# Designing an antibody Fv against a PadR family regulator

The target is a PadR family transcriptional regulator from Pseudonocardiaceae.

Target sequence: MEISQLLKGVLDLAVLAVLREQDGYGYDVLRRLRQAGLDEVGDASVYGTLRRLYKAGLLTSYVVPSEEGPHRKYYSMNELGRQRLAEAGRTWHSFAKTMDDLLGEAA

Starting Fv, numbered sequentially along each chain: VH: EVQLVESGGGLVQPGGSLRLSCAASGFDFDYYEMHWVRQAPGKGLEWVASIDTADGYTYYADSVKGRFTISADTSKNTAYLQMNSLRAEDTAVYYCARFGLGDYIPEGLDYWGQGTLVTVSS VL: DIQMTQSPSSLSASVGDRVTITCRASQSIGNDLAWYQQKPGKAPKLLIYSASILQSGVPSRFSGSRSGTDFTLTISSLQPEDFATYYCQQYFRSPYTFGEGTKVEIK

All structures and binding effects described here come from computed models of the complex, not from measurements.

## 1. Light Y91R and Y96F

Q: What do light Y91R and Y96F, both in CDR-L3, do to the starting design?

A: Computed binding goes down sharply, so the start remains the reference. Light Tyr91 only grazes target Arg51, and an arginine there puts two positive charges close together, a likely source of repulsion. Heavy Glu33 also stops packing against that target arginine. Light Phe96 rests against target Lys55 as the tyrosine does.

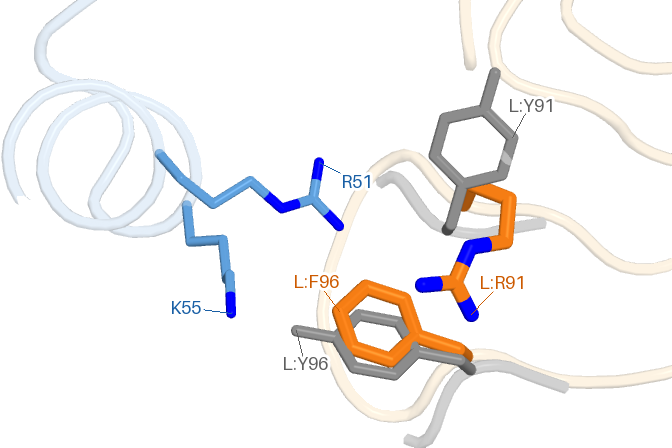
Light Y91R and Y96F near target Arg51 and Lys55, with old side chains in gray, new ones in orange and target residues in blue. In every panel, a dashed line is a polar contact in that particular model; the text goes by what most predictions agree on, which may be fewer bonds.

## 2. Heavy D30S, light G30N and F92L

Q: How does heavy D30S in CDR-H1 fare with light G30N in CDR-L1 and F92L in CDR-L3?

A: The predicted effect is positive, and this variant becomes the reference. Light Asn30 hydrogen-bonds to target Tyr54, where glycine has no lasting contact. Light Leu92 lies against the same ring, as phenylalanine does, and the light Tyr91 backbone gains a hydrogen bond to target Arg51. Heavy position 30 still only brushes target Ala44. The new bonds plausibly help, though no swap is tested alone.

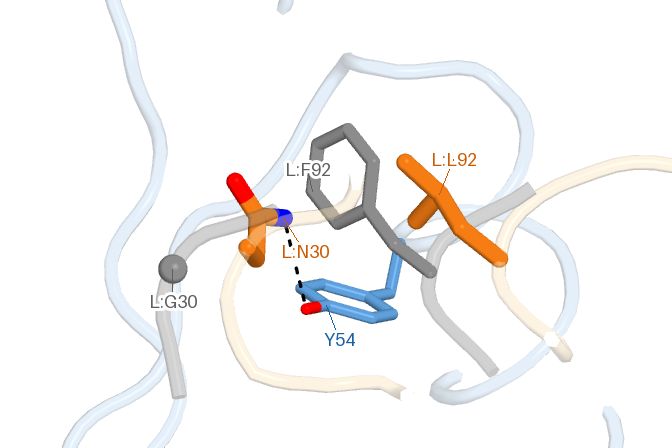
Light F92L and G30N beside target Tyr54.

## 3. Heavy Y31L and E107H

Q: What follows from heavy Y31L in CDR-H1 and E107H in CDR-H3?

A: This variant is predicted to bind far more weakly and is dropped. In the reference, heavy Tyr31 hydrogen-bonds to target Asp43 and contacts Ala44 and Tyr47, while heavy Glu107 forms a salt bridge with target Lys73. The Fv now sits differently, with heavy Leu31 skimming target Arg51 and heavy His107 finding no stable partner. Either swap could lie behind the shift.

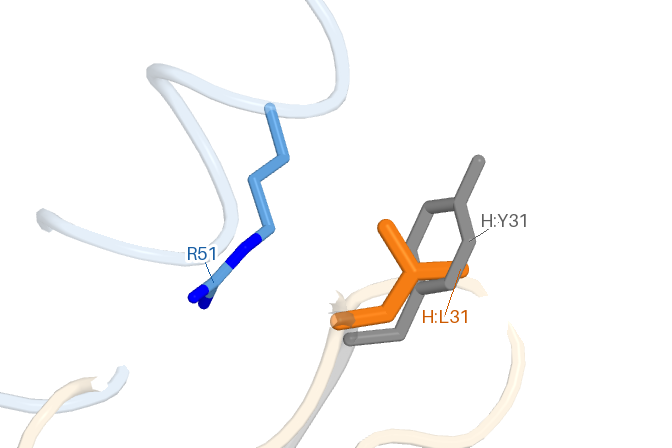
Heavy Y31L near target Arg51, with the old binder overlaid on the new pose.

## 4. Heavy D103Y, light Y96F

Q: What happens when heavy D103Y in CDR-H3 accompanies light Y96F?

A: The pair is expected to reduce affinity, so the reference stands. Heavy Asp103 hydrogen-bonds to the backbone of target Gly26 and Tyr27, a job well suited to a short carboxylate. Tyrosine contacts target Tyr25, Tyr27 and Arg72 but lacks those bonds. Light Phe96 has no hydroxyl to keep the reference's hydrogen bond to target Lys55, and heavy Tyr104 loses target Arg72. Lost polar contacts probably outweigh the new packing.

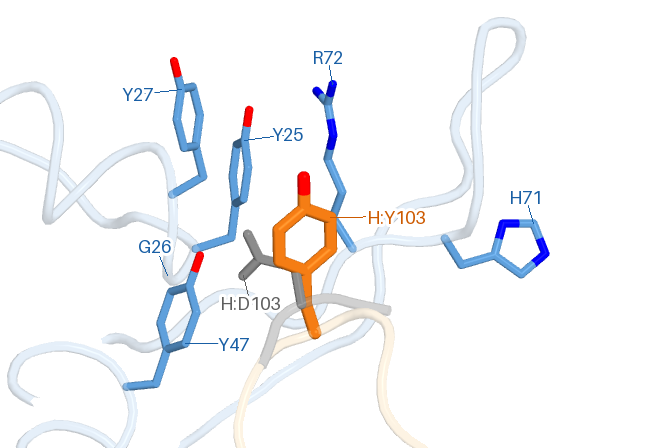
Heavy D103Y with target Tyr25, Gly26, Tyr27 and Arg72.

## 5. Heavy E107F, light L92Y

Q: How do two aromatic swaps, heavy E107F and light L92Y, perform?

A: Computed binding goes down, and neither is kept. Heavy Phe107 touches target Lys73 but cannot pair with its charge as glutamate does. Light Tyr92 preserves the contact with target Tyr54. The missing salt bridge is a plausible cost, even though another appears between heavy Asp52 and target Lys55.

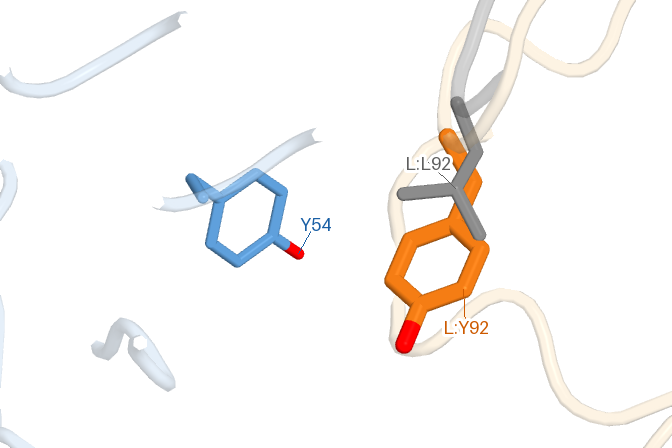
Light L92Y next to target Tyr54.

## 6. Heavy E33W, D103L and Y104E

Q: What comes of heavy E33W in CDR-H1 with D103L and Y104E in CDR-H3?

A: The predicted effect is negative, leaving the reference in place. The Fv adopts another pose. Heavy Trp33 meets target Tyr47, giving up glutamate's salt bridges to target Arg51 and Lys55. Heavy Leu103 loses the bonds to the target backbone and scarcely reaches target Arg52. Heavy Glu104 has no steady partner, whereas tyrosine contacts target Pro70 and Arg72. Removing several anchors together may explain the move.

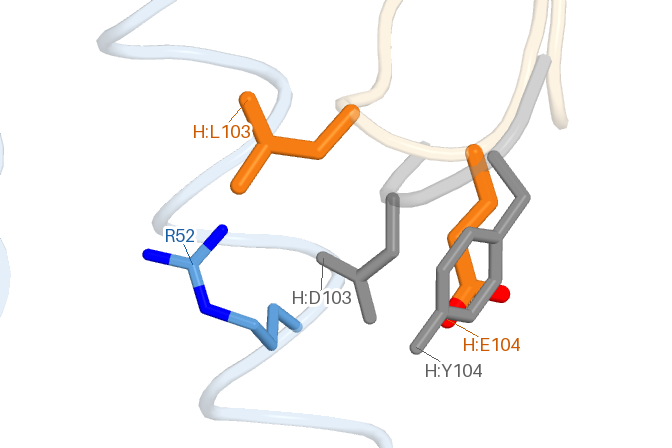
Heavy D103L and Y104E with target Arg52, the old binder superimposed on the new pose.

## 7. Heavy F99Y and Y104W, light N30D

Q: What is the effect of heavy F99Y and Y104W in CDR-H3, plus light N30D?

A: The variant is predicted to bind more weakly and is set aside. Heavy Tyr99 adds a hydrogen bond to target Arg51, and light Asp30 retains the one to target Tyr54. Heavy Trp104 keeps target Pro70 but loses Arg72. With gains as well as losses, the contacts do not clearly explain the result.

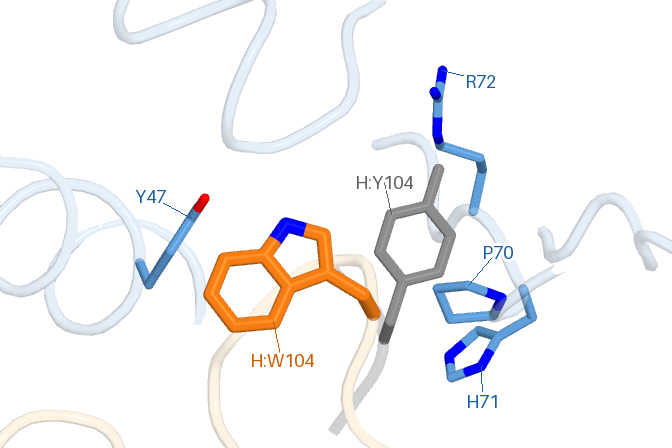
Heavy Y104W among target Tyr47, Pro70, His71 and Arg72.

## 8. Heavy P106D, light Y96E

Q: What do two added acids, heavy P106D in CDR-H3 and light Y96E, bring?

A: Computed binding goes up, and both enter the reference. Light Tyr96 contacts and hydrogen-bonds to target Lys55, whereas glutamate forms salt bridges with both target Arg51 and Lys55. Heavy Glu33 gives up its own bridge to that lysine. Heavy position 106 makes no steady contact before or after in these models. Matching the basic helix with negative charge is the likely benefit, though the swaps are not separated.

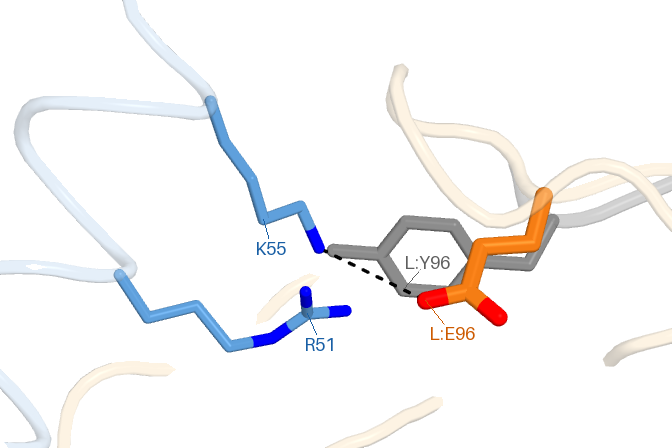
Light Y96E with target Arg51 and Lys55.

## 9. Heavy Y59K, L101V and D103H

Q: Where do heavy Y59K in CDR-H2 and L101V and D103H in CDR-H3 lead?

A: They are expected to reduce affinity and are not carried forward. Heavy Lys59 loses tyrosine's faint contact with target Arg52 and Lys55, while heavy Val101 keeps target Arg51 and adds Tyr47. Heavy His103 hydrogen-bonds to target Tyr47 and, backbone to backbone, to target Tyr27. Although CDR-H3 gains other contacts too, aspartate's side-chain bonds to the target backbone are gone, which may matter more.

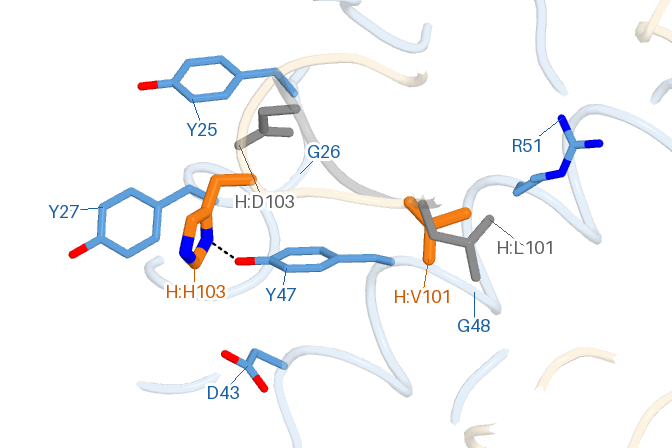
Heavy D103H and L101V near target Gly26, Tyr27, Tyr47 and Arg51.

## 10. Heavy G102A, light D32R and L92N

Q: How does heavy G102A in CDR-H3 fare alongside light D32R in CDR-L1 and L92N?

A: The predicted effect is strongly negative, and the reference holds. In the reference, light Asp32 and Leu92 both engage target Tyr54, the aspartate with a hydrogen bond, and heavy Gly102 grazes target Tyr47. The variant cannot be placed reliably, so its contacts are unknown. Disturbing the Tyr54 site and bringing positive charge toward a basic surface are possible causes.

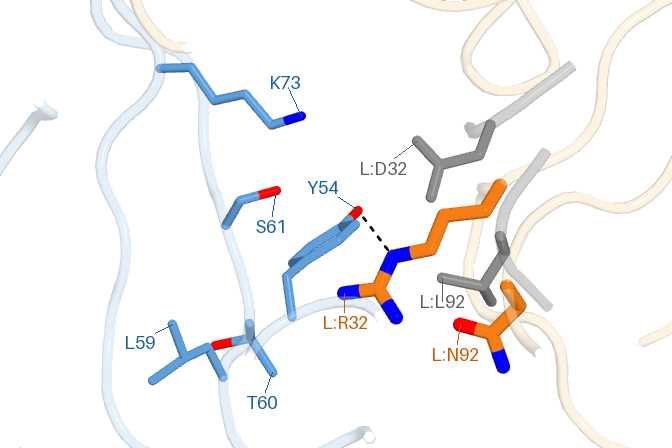
Light D32R and L92N with target Tyr54, Leu59, Thr60, Ser61 and Lys73.

## 11. Heavy S30N and Y31L

Q: What if heavy Y31L is paired with its neighbor, heavy S30N?

A: Computed binding is about unchanged, and the reference stays. Heavy Leu31 keeps target Ala44 and Tyr47 but loses Asp43, while heavy position 30 remains marginal. Heavy Asp55 trades its salt bridge with target Arg52 for a hydrogen bond to target Ser45. Tolerance of leucine here suggests that variant 3 suffers from heavy E107H, or from the combination.

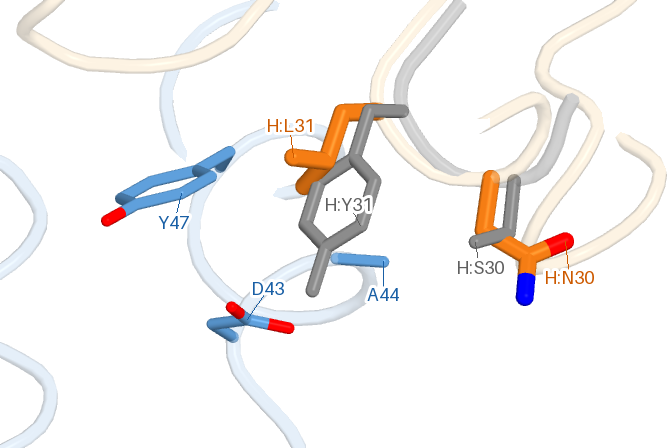
Heavy Y31L and S30N beside target Asp43, Ala44 and Tyr47.

## 12. Heavy G100P, light S94N

Q: What results from heavy G100P in CDR-H3 and light S94N in CDR-L3?

A: The variant is predicted to bind more tightly and becomes the reference. Light Asn94 hydrogen-bonds to target Lys55, where the shorter serine has no lasting contact. Heavy Pro100, like glycine, has no steady target partner, but it may stiffen the loop. Heavy Ile105 gains a backbone hydrogen bond with target His71, and heavy Asp55 shifts from target Arg52 to Ser45. Either swap, or both, could supply the gain.

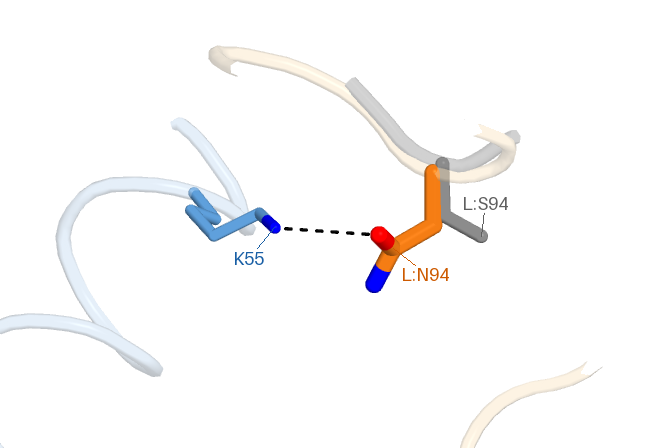
Light S94N next to target Lys55.

## 13. Heavy Y31L, Y104E and I105P

Q: How does heavy Y31L behave with the CDR-H3 swaps Y104E and I105P?

A: The predicted effect is roughly neutral, and none is adopted. Heavy Leu31 again loses target Asp43. Heavy Glu104 leaves target Pro70 and Arg72, only skimming His71 and Lys73. Heavy Pro105, which has no backbone NH, keeps target Val63 but loses the bond to His71. These contacts seem dispensable here, though a new hydrogen bond from heavy Asp103 to target Tyr47 may compensate.

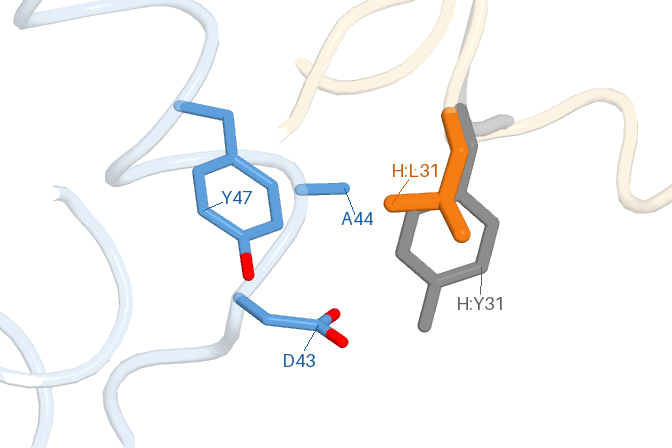
Heavy Y31L with target Asp43, Ala44 and Tyr47.

## 14. Heavy D55Q, D103F and Y104F

Q: What happens with heavy D55Q in CDR-H2, plus D103F and Y104F?

A: Computed binding goes down, so the reference is retained. Heavy Gln55 still touches target Ser45 but hydrogen-bonds to Thr49 instead. Heavy Phe103 keeps only target Tyr47, losing the bonds to target Gly26, Tyr27 and Lys73, and heavy Phe104 keeps target Pro70 without Arg72. Since variant 13 tolerates a more drastic swap at heavy position 104, losing heavy Asp103 is the likelier cause.

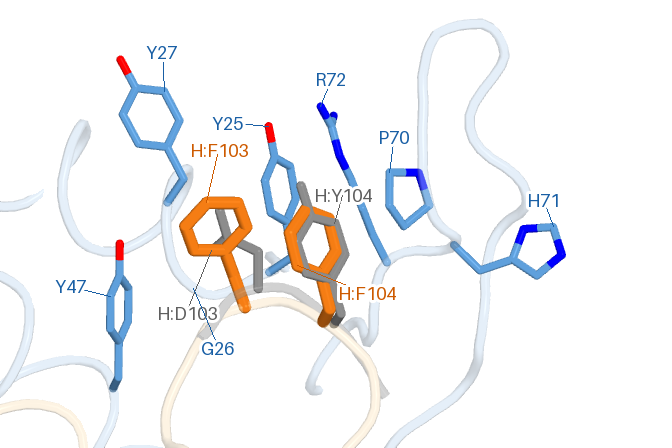
Heavy D103F and Y104F near target Gly26, Tyr27, Tyr47, Pro70 and Arg72.

## 15. Heavy D55F, light L92M

Q: What do the hydrophobic swaps heavy D55F and light L92M do?

A: They are expected to leave affinity about the same, and the reference is unchanged. Heavy Phe55 gives up the hydrogen bond to target Ser45 but lies against target Lys8, Leu11 and Ser45, with its backbone bonding to that lysine. Light Met92 contacts target Tyr54 as leucine does. Heavy Asp52 gains a salt bridge to target Arg52, while heavy Ala54 loses target Ala44. The gains and losses appear to cancel.

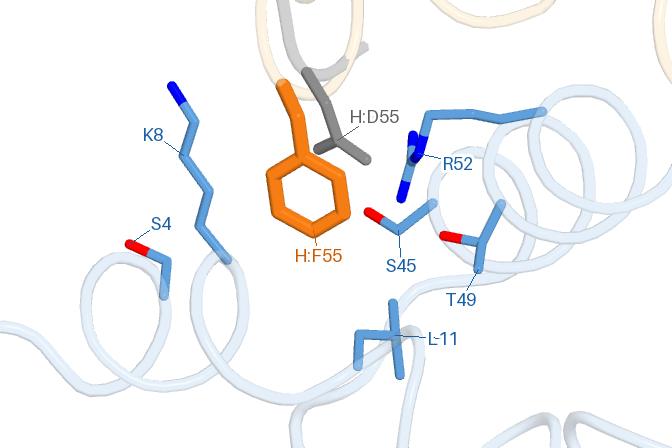
Heavy D55F among target Lys8, Leu11, Ser45 and Arg52.

## The resulting design

Variant 12 is the best overall and is predicted to bind far more tightly than the start. It carries heavy D30S, G100P and P106D, and light G30N, F92L, S94N and Y96E.

Final sequence: VH: EVQLVESGGGLVQPGGSLRLSCAASGFDFSYYEMHWVRQAPGKGLEWVASIDTADGYTYYADSVKGRFTISADTSKNTAYLQMNSLRAEDTAVYYCARFPLGDYIDEGLDYWGQGTLVTVSS VL: DIQMTQSPSSLSASVGDRVTITCRASQSINNDLAWYQQKPGKAPKLLIYSASILQSGVPSRFSGSRSGTDFTLTISSLQPEDFATYYCQQYLRNPETFGEGTKVEIK

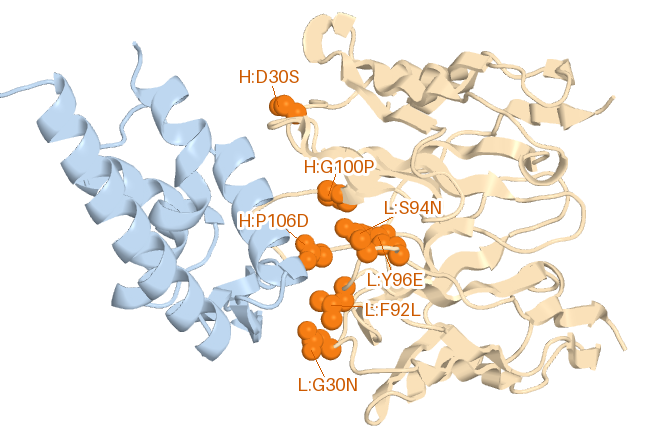
The whole final complex, with the target in pale blue, the binder in pale orange and side chains that differ from the start as orange spheres.

## What this target wants

Because the swaps come in groups, these preferences are inferences. The predictions favor acids facing target Arg51, Lys55 and Lys73. In the final model, heavy Glu33 pairs with target Arg51, light Glu96 with target Arg51 and Lys55, and heavy Asp106, initially without a partner, with target Arg51 and Lys73.

They also favor a short carboxylate at heavy position 103, bonded to the backbone of target Gly26 and Tyr27. Computed binding goes down in every variant that replaces it.

Around target Tyr54, the preferred arrangement is hydrogen bonding from light Asn30 and Asp32, with a hydrophobic side chain such as leucine or methionine at light position 92. Light Asn94 adds a polar partner for target Lys55 and is favored together with heavy Pro100. Heavy positions 31, 55, 104 and 105 appear more forgiving.

The predictions argue against arginine at light positions 91 or 32, against replacing heavy Glu107, and against trading the hydrogen bonds of heavy Asp103 for bulk.